Side-chain swaps in a nanobody against a Bdellovibrio copper-binding protein

An isoleucine stood out among acidic neighbors on one helix of the target, a four-helix bundle copper-binding protein from Bdellovibrio. This greasy spot, the carboxylates around it and an adjoining loop formed the site facing the binder, a nanobody. All structures and effects described here were computed from modelled interfaces, and none was measured.

Target sequence: MAENYSQSSLNGQHEHETSAMQQCIDNCTECSHLCLQLVPHCLDMGGEHASSEHISILQICSLICETSAKLMTLDSEFHHDLCRLCAEVCKACATDCERLAQGDEMMIDCVEVCRRCAESCERMSAH

Starting nanobody: EVQLVESGGGLVQAGGSLRLSCVASGITISSRRLAWYRQPPGNERDWVATIGDDVILYADSVKGRFTVSRDNAKNTLYLQMNSLEPEDTATYYCWDYENKIWGQGTLVTVSS

The predicted pose of the binder on its target:
Amino acid sequence: MAENYSQSSLNGQHEHETSAMQQCIDNCTECSHLCLQLVPHCLDMGGEHASSEHISILQICSLICETSAKLMTLDSEFHHDLCRLCAEVCKACATDCERLAQGDEMMIDCVEVCRRCAESCERMSAH
Amino acid sequence: EVQLVESGGGLVQAGGSLRLSCVASGITISSRRLAWYRQPPGNERDWVATIGDDVILYADSVKGRFTVSRDNAKNTLYLQMNSLEPEDTATYYCWDYENKIWGQGTLVTVSS
């Protein structure tokens, strides 16, 4: 149902929706930074951590999250479609990091951050 | 001073269950990243599970059988171990990622 913009009593709902977008921007920014940091970390670990498939998903996730954060900051109508893709990429990245983590702190960070980012991107893609 | 004290280990038959406790002092465990590790006889410590703010992660060898949880009121981390197998025999340690502190461990022996 459409909200009546003239009613100030709806500030809580509007403020909550604005807060959700800012949270998504912050999550994407953090996710982008962490995935990029994880590249040299995983290359140093070697083996499957240094595989082209794993390194590629980290780089792709970093790029998509950075772009998503920028589109949301610009209030671009295109952010809905990009956030949908971003959520998918973050889920794939989190799953890959979970498989390889084995207690590694940075990789566990990545799982947590990517899951939070995916959840918030899903919300932004629906609205 | 930060301390982690494990308890609840013992001898159990294969297929059985056991719950380990890790009581923390000097820190508050809510939302804190903590882990269970285990050291089989004659082997290095292996990661078992991690509980953090938003995620709980398990090693493949224990998924579906082990559950990590915490009780904030008792400042205690738990490891519920079901469907135990002889290869689960180990000394179990809890680990605090922030302070890099181990507990002293509790021995679990699973007999066939």

Numbering ran sequentially along each chain, without an antibody numbering scheme. Each round altered the reference, meaning the best design so far, and was judged against it. The starting nanobody was the first reference.

Round 1. R33V replaced a CDR1 arginine that formed salt bridges with target E105, D109 and E112 and leaned on the isoleucine, I108. The variant showed greatly reduced predicted binding and was dropped. No reliable placement on the target emerged. Valine is short, branched and greasy, and it probably suited this acidic patch poorly, offering nothing polar in place of the salt bridges.

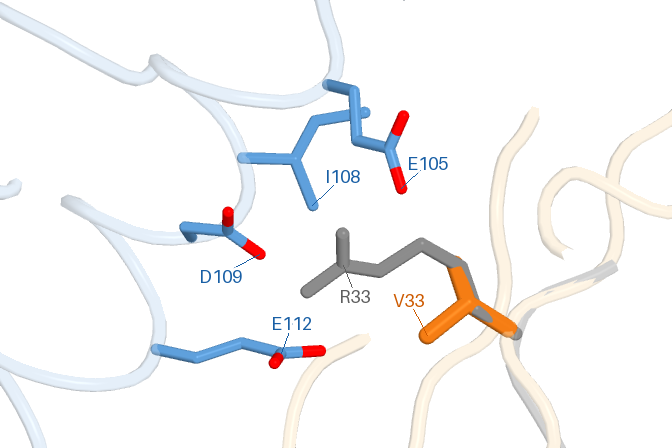
R33V laid onto the earlier pose near target E105, I108, D109 and E112, with the old side chain gray, the new one orange and target residues blue. Only one of the repeated predictions is pictured each time, with dashes for its possible hydrogen bonds; the text follows the consensus of the predictions, so the two can differ.

Round 2. Y97F removed the hydroxyl from a CDR3 tyrosine that hydrogen-bonded to the backbone of target G103 and rested against E105 and I108. The predicted effect was strongly unfavorable, so tyrosine stayed. The variant's binding geometry was uncertain. Keeping a bulky ring beside the target's loop while taking away its hydrogen bond may have been a poor trade.

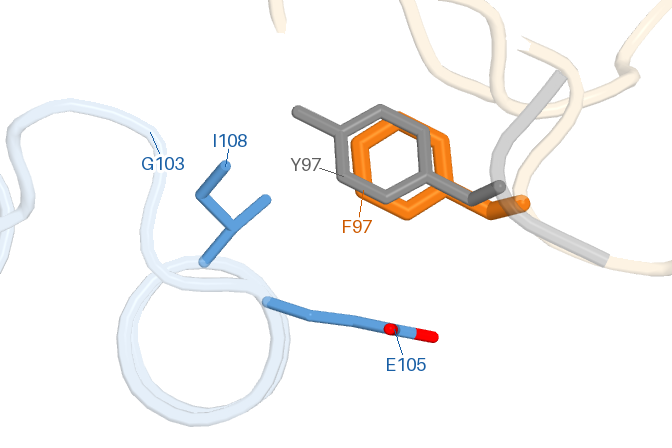
Y97F beside target G103, E105 and I108.

Round 3. L57D put an acid in place of a CDR2 leucine that lay against target E98 and I108. This entry was predicted to be very unfavorable for binding and was discarded. The complex could not be modelled with confidence. Aspartate likely gave up the leucine's nonpolar contact while bringing a negative charge close to that of target E98.

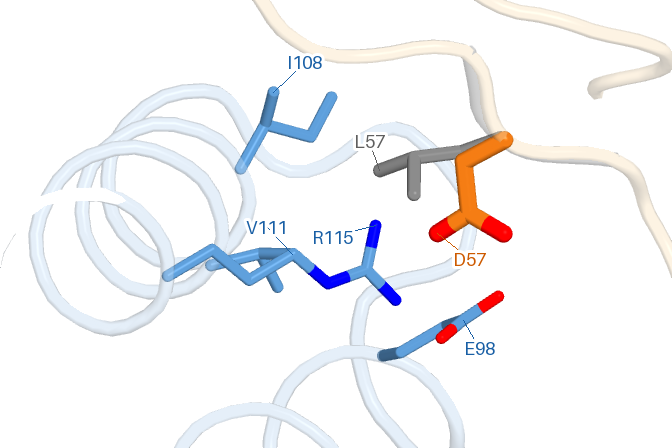
L57D laid onto the earlier pose near target E98, I108, V111 and R115.

Round 4. R33Y and L57S were made together, replacing the arginine paired with target E105, D109 and E112 and the leucine touching E98 and I108. Scoring suggested much poorer predicted binding, and neither was kept. No dependable pose was found. Lost charge pairing and lost greasy contact could each have contributed, and their shares could not be separated.

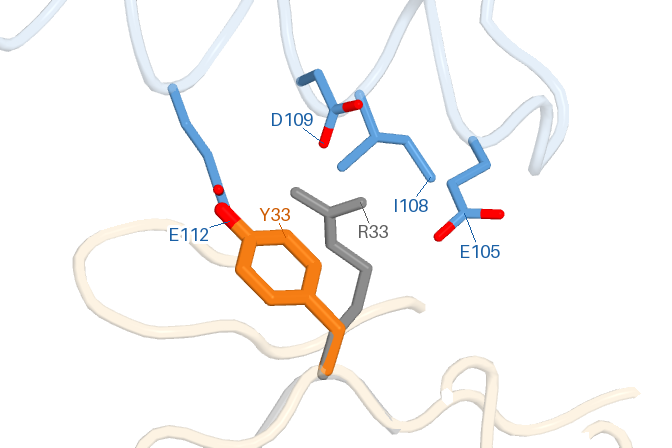
R33Y laid onto the earlier pose near target E105, I108, D109 and E112.

Round 5. G52W placed the largest side chain at a CDR2 glycine that only grazed target E112. The variant showed a steep fall in predicted binding, and glycine remained. Its position on the target was unresolved. There may have been no room for an indole ring, or the loop may have needed a backbone shape that glycine adopts most easily.

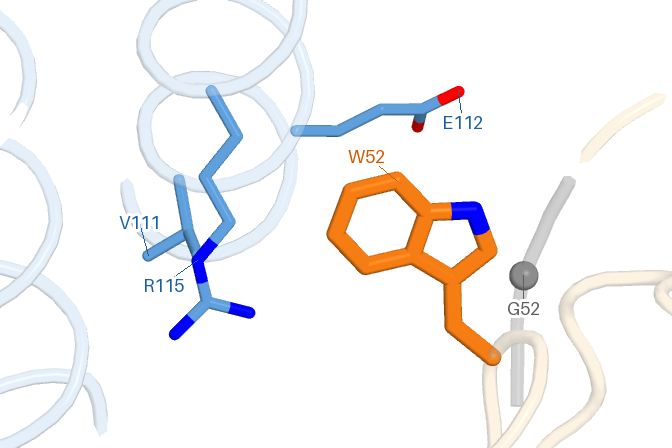
G52W near target V111, E112 and R115.

Round 6. D54T replaced a CDR2 aspartate that lay against target R116 and formed a salt bridge with it. The predicted effect was favorable, and the variant became the reference. T54 gave up the R116 contact and hydrogen-bonded through its backbone to target E112. A neutral, polar residue may have let the loop settle against that glutamate, which in this setting seemed worth more than the salt bridge.

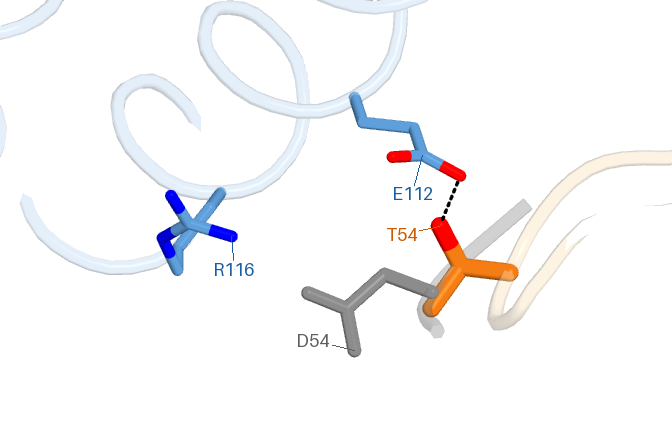
D54T beside target E112 and R116.

Round 7. L57M exchanged the leucine touching target E98 and I108 for a longer, more flexible nonpolar residue. This entry was about neutral for predicted binding, so the reference kept leucine. Methionine held those contacts and also reached target A101 and V111. Either medium-sized greasy side chain apparently served, and the wider reach brought no clear benefit.

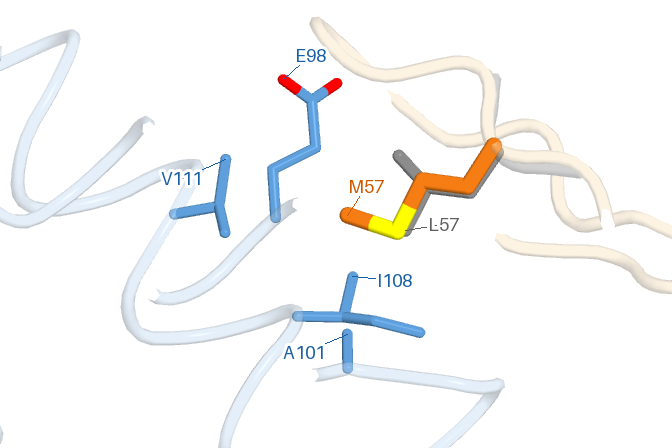
L57M among target E98, A101, I108 and V111.

Round 8. R33S shortened the CDR1 arginine, which in this reference touched target I108 and paired with D109 and E112. Scoring suggested essentially unchanged predicted binding, and the swap was not adopted. Serine only brushed I108, and binder L57 lost contact with it. Binder T54 gained backbone and side-chain hydrogen bonds to target R115, while binder D53 came near the like charge of E112. The new bonds may have offset the losses, so a positive charge at position 33 was not indispensable here.

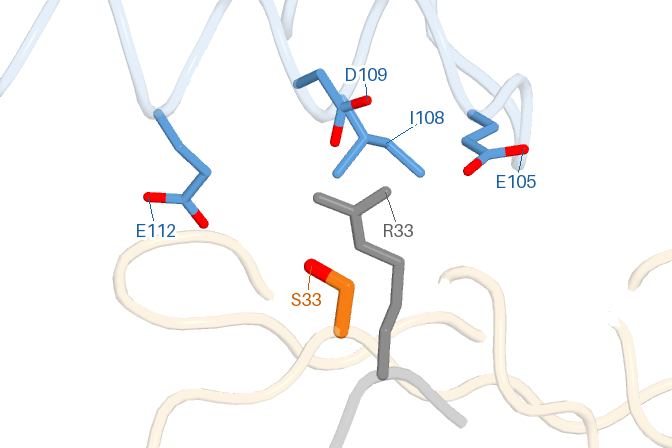
R33S near target E105, I108, D109 and E112.

Round 9. G52Y introduced a tyrosine at the CDR2 glycine that lightly touched target E112. The variant showed far weaker predicted binding and was set aside. It had no trustworthy pose. As with tryptophan, a large ring probably crowded the target helix or distorted the binder's loop.

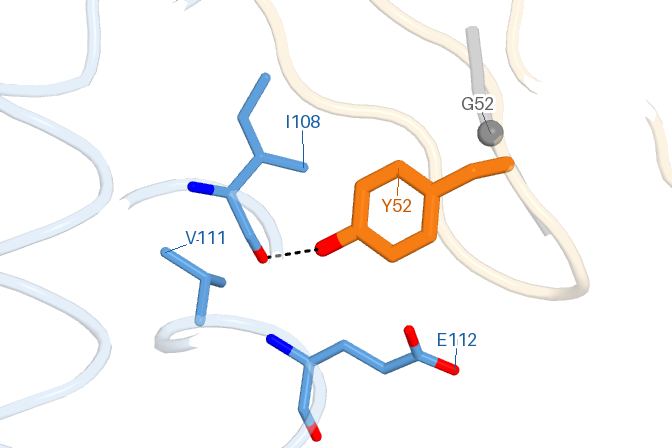
G52Y near target I108, V111 and E112.

Round 10. R33E reversed the charge of the arginine that met target I108, D109 and E112. The predicted effect was unfavorable, and arginine was retained. The nanobody adopted a different pose, with E33 lying against target E112 and R115 and forming a salt bridge with the latter. Repulsion from the acidic patch may have driven the shift, and even then E33 remained close to the negative charge of E112.

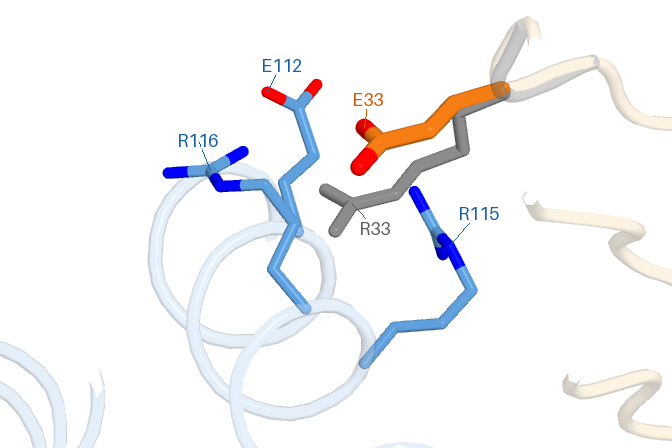
R33E with target E112, R115 and R116, the old binder laid onto the new pose.

Round 11. T54A trimmed the CDR2 threonine whose backbone hydrogen-bonded to target E112. This entry was unfavorable for predicted binding, so threonine stayed. Alanine made only glancing contact with E112, and the bond was gone. Because alanine has the same backbone groups, the threonine side chain had probably helped to position them.

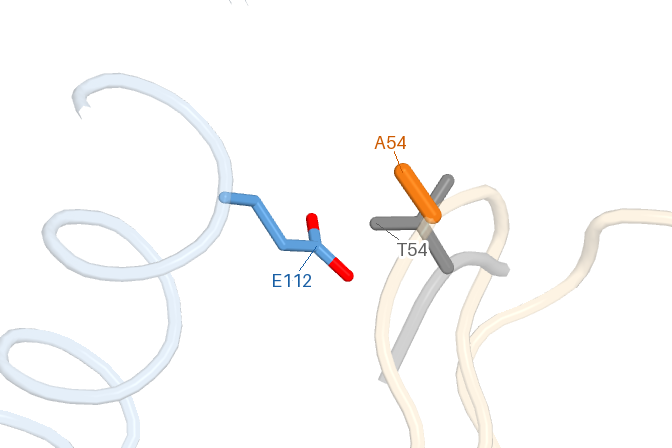
T54A beside target E112.

Round 12. L57W enlarged the leucine that rested on target E98 and I108. Scoring suggested poorer predicted binding, and the swap was rejected. Tryptophan kept those contacts, hydrogen-bonded to target E98 and reached E112. However, binder T54 lost its backbone bond to E112, and binder V55 no longer lay against that residue. The large ring seemed to gain its contacts at the expense of the rest of CDR2.

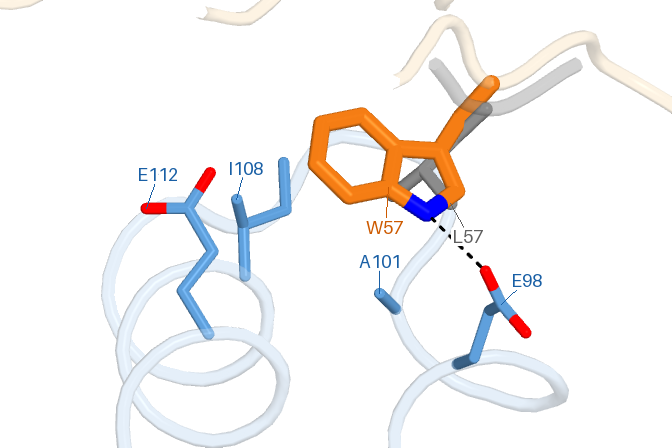
L57W among target E98, A101, I108 and E112.

Round 13. L57D was tried again, now with T54 present, at the leucine contacting target E98 and I108. The variant showed sharply reduced predicted binding and was not carried forward. Once more, no convincing pose emerged. The same result in both backgrounds supported the inference that an acid was ill suited to a greasy contact beside a target glutamate.

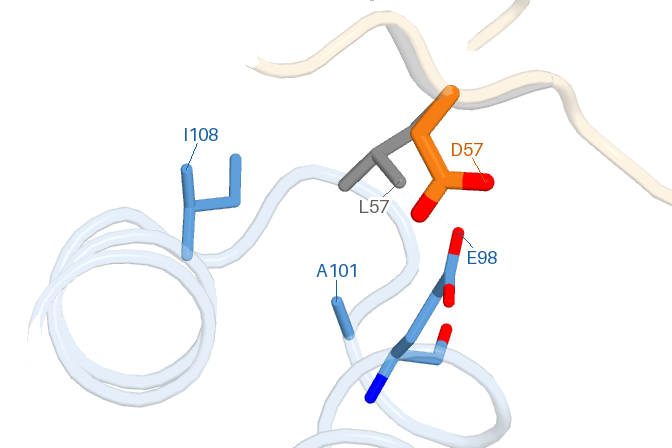
L57D laid onto the earlier pose near target E98, A101 and I108.

Round 14. R33K kept the positive charge but changed the shape of the residue touching target I108 and pairing with D109 and E112. The predicted effect was favorable, making this variant the new reference. Lysine lay against target E105 and formed salt bridges with E105 and D109, while binder K100 lost its own bridge to E105. The compact amine may have fitted between the carboxylates more comfortably than arginine's broad tip, although the contacts alone did not explain the gain.

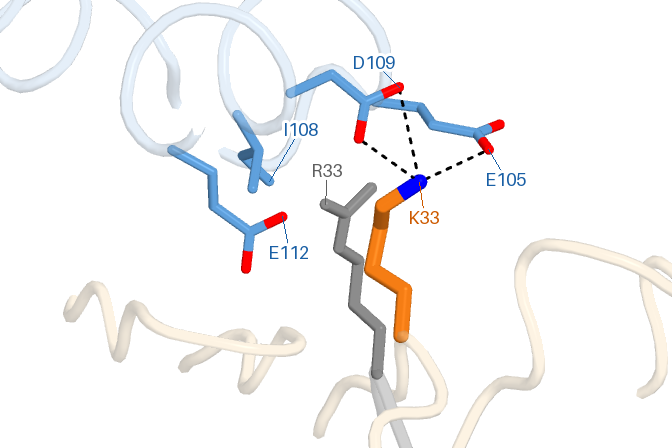
R33K among target E105, I108, D109 and E112.

Round 15. D53S and T54D moved an acid one position along CDR2, where both old residues made backbone hydrogen bonds to target E112. This entry was roughly neutral for predicted binding, and the reference stood. S53 preserved its backbone bond, whereas D54 only skimmed target E112 and R116. Removing one acid near E112 may have compensated for adding another and losing the threonine's bond, but neither swap was tested alone in this background.

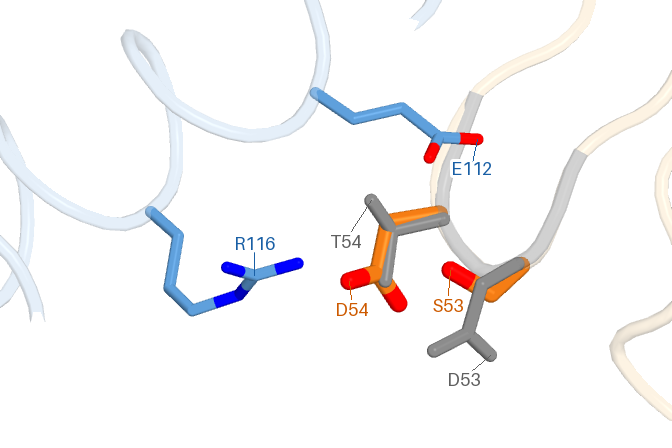
D53S and T54D beside target E112 and R116.

Round 16. K33I and Y97F replaced the lysine paired with target E105 and D109 and the tyrosine that touched E105 and bonded to the G103 backbone. Scoring suggested much poorer predicted binding, so both were abandoned. The model gave no firm binding arrangement. The result echoed R33V and Y97F individually, and either the branched greasy residue or the ring without its hydroxyl could have been responsible.

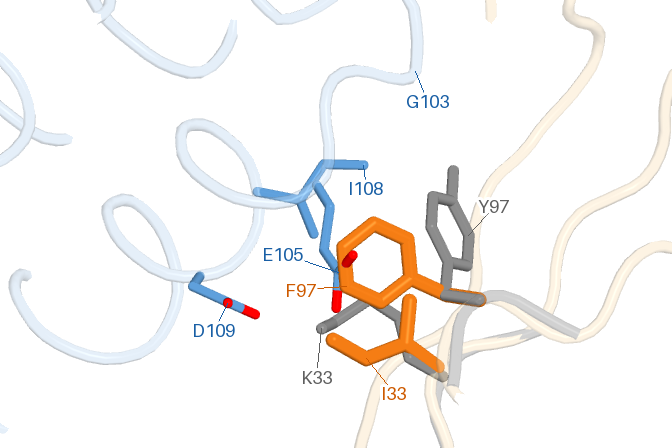
K33I and Y97F laid onto the earlier pose near target G103, E105, I108 and D109.

Round 17. Y97L and E98H changed adjacent CDR3 residues. The tyrosine had bonded to the backbone of target G103 and touched E105, while the binder's own E98 had no lasting target contact. The variant showed improved predicted binding and became the reference, carrying both swaps. L97 nestled against target G103, E105 and I108, and H98 lay against E105 and hydrogen-bonded to it. Binder Y37 now bonded to the G103 backbone, while binder W47 lost contact with G103. Binder K33 left E105, touching I108 and pairing with E112 instead. The smaller leucine may have let Y37 take over the tyrosine's role, and histidine replaced an acid with a partner for E105, but the credit belonged to the pair.

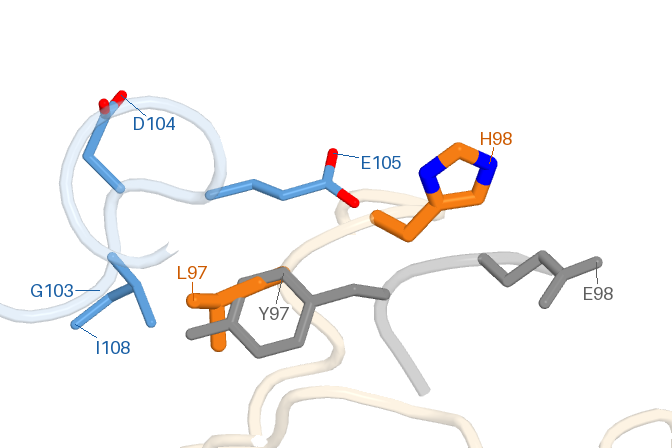
Y97L and E98H beside target G103, D104, E105 and I108.

Round 18. V55R and H98L replaced the CDR2 valine that lay against target E112 and bonded to it through its backbone, and the CDR3 histidine bonded to target E105. The predicted effect was strongly unfavorable, and the reference was unchanged. The variant could not be placed reliably. Leucine could not reproduce the histidine's side-chain bond, and arginine may have been too bulky despite its complementary charge, but neither explanation was isolated.

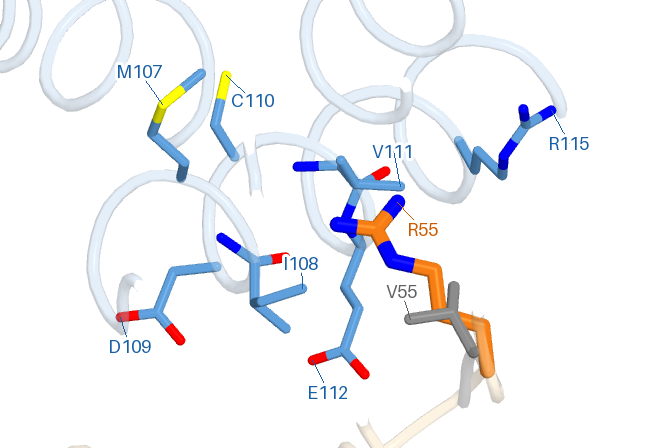
V55R laid onto the earlier pose near target I108, D109, V111, E112 and R115.

Round 19. G52R and V55T altered the glycine that grazed target I108 and E112 and the valine that rested on E112 and made a backbone bond to it. This entry was very unfavorable for predicted binding and was not kept. Its pose remained uncertain. The result fitted the earlier trouble with large residues at position 52, although the more polar threonine at 55 could also have contributed.

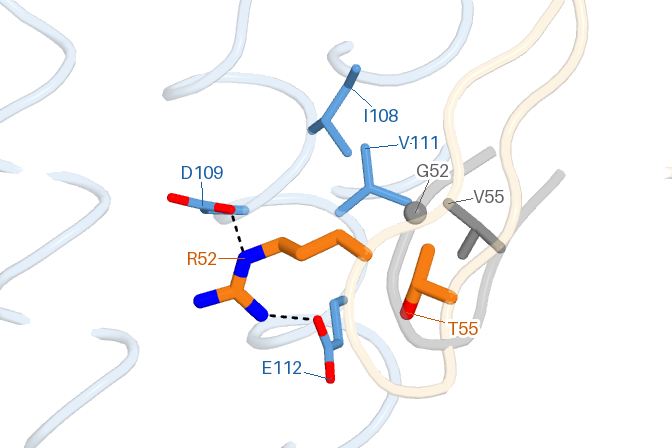
G52R and V55T near target I108, D109, V111 and E112.

The best design overall came from round 17 and carried R33K, D54T, Y97L and E98H. Its predicted binding was far better than that of the starting nanobody, and its interface was modelled with confidence.

Final nanobody: EVQLVESGGGLVQAGGSLRLSCVASGITISSRKLAWYRQPPGNERDWVATIGDTVILYADSVKGRFTVSRDNAKNTLYLQMNSLEPEDTATYYCWDLHNKIWGQGTLVTVSS

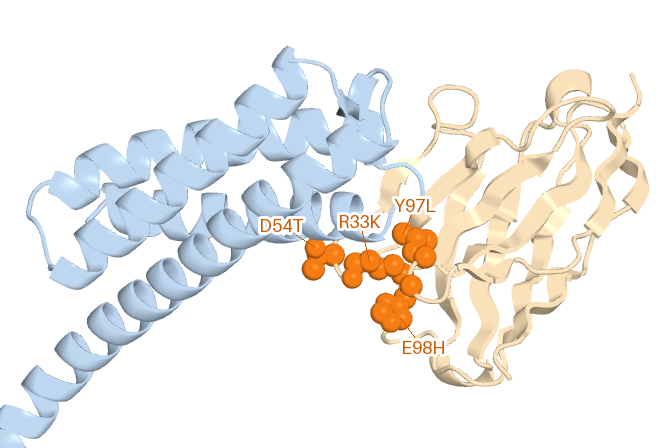
The whole final complex, with the target pale blue, the binder pale orange and the side chains that differ from the start as orange spheres.

The predictions favored a binder that covered target I108 with moderately sized side chains and met the surrounding acids with positive or polar groups. At binder position 33 they preferred lysine, which finally touched I108 and paired with D109 and E112. Serine was tolerated in place of arginine, but valine and glutamate were not. In CDR2, they favored glycine at 52, threonine at 54 and leucine or methionine at 57, beside target E98. The backbone of binder residues 53 to 55 held target E112, with V55 resting against it.

Toward the target's loop, the predictions favored the combination of a nonpolar L97, against G103, E105 and I108, and a hydrogen-bonding H98, facing E105. Binder Y37 and W95 bonded to the G103 backbone, T50 bonded to the Q102 backbone and touched I108, and W47 lay against Q102, although none of these was varied. The choices to avoid, according to the predictions, were large side chains at 52, an acid or a branched greasy residue at 33, alanine at 54, aspartate or tryptophan at 57, and phenylalanine at 97.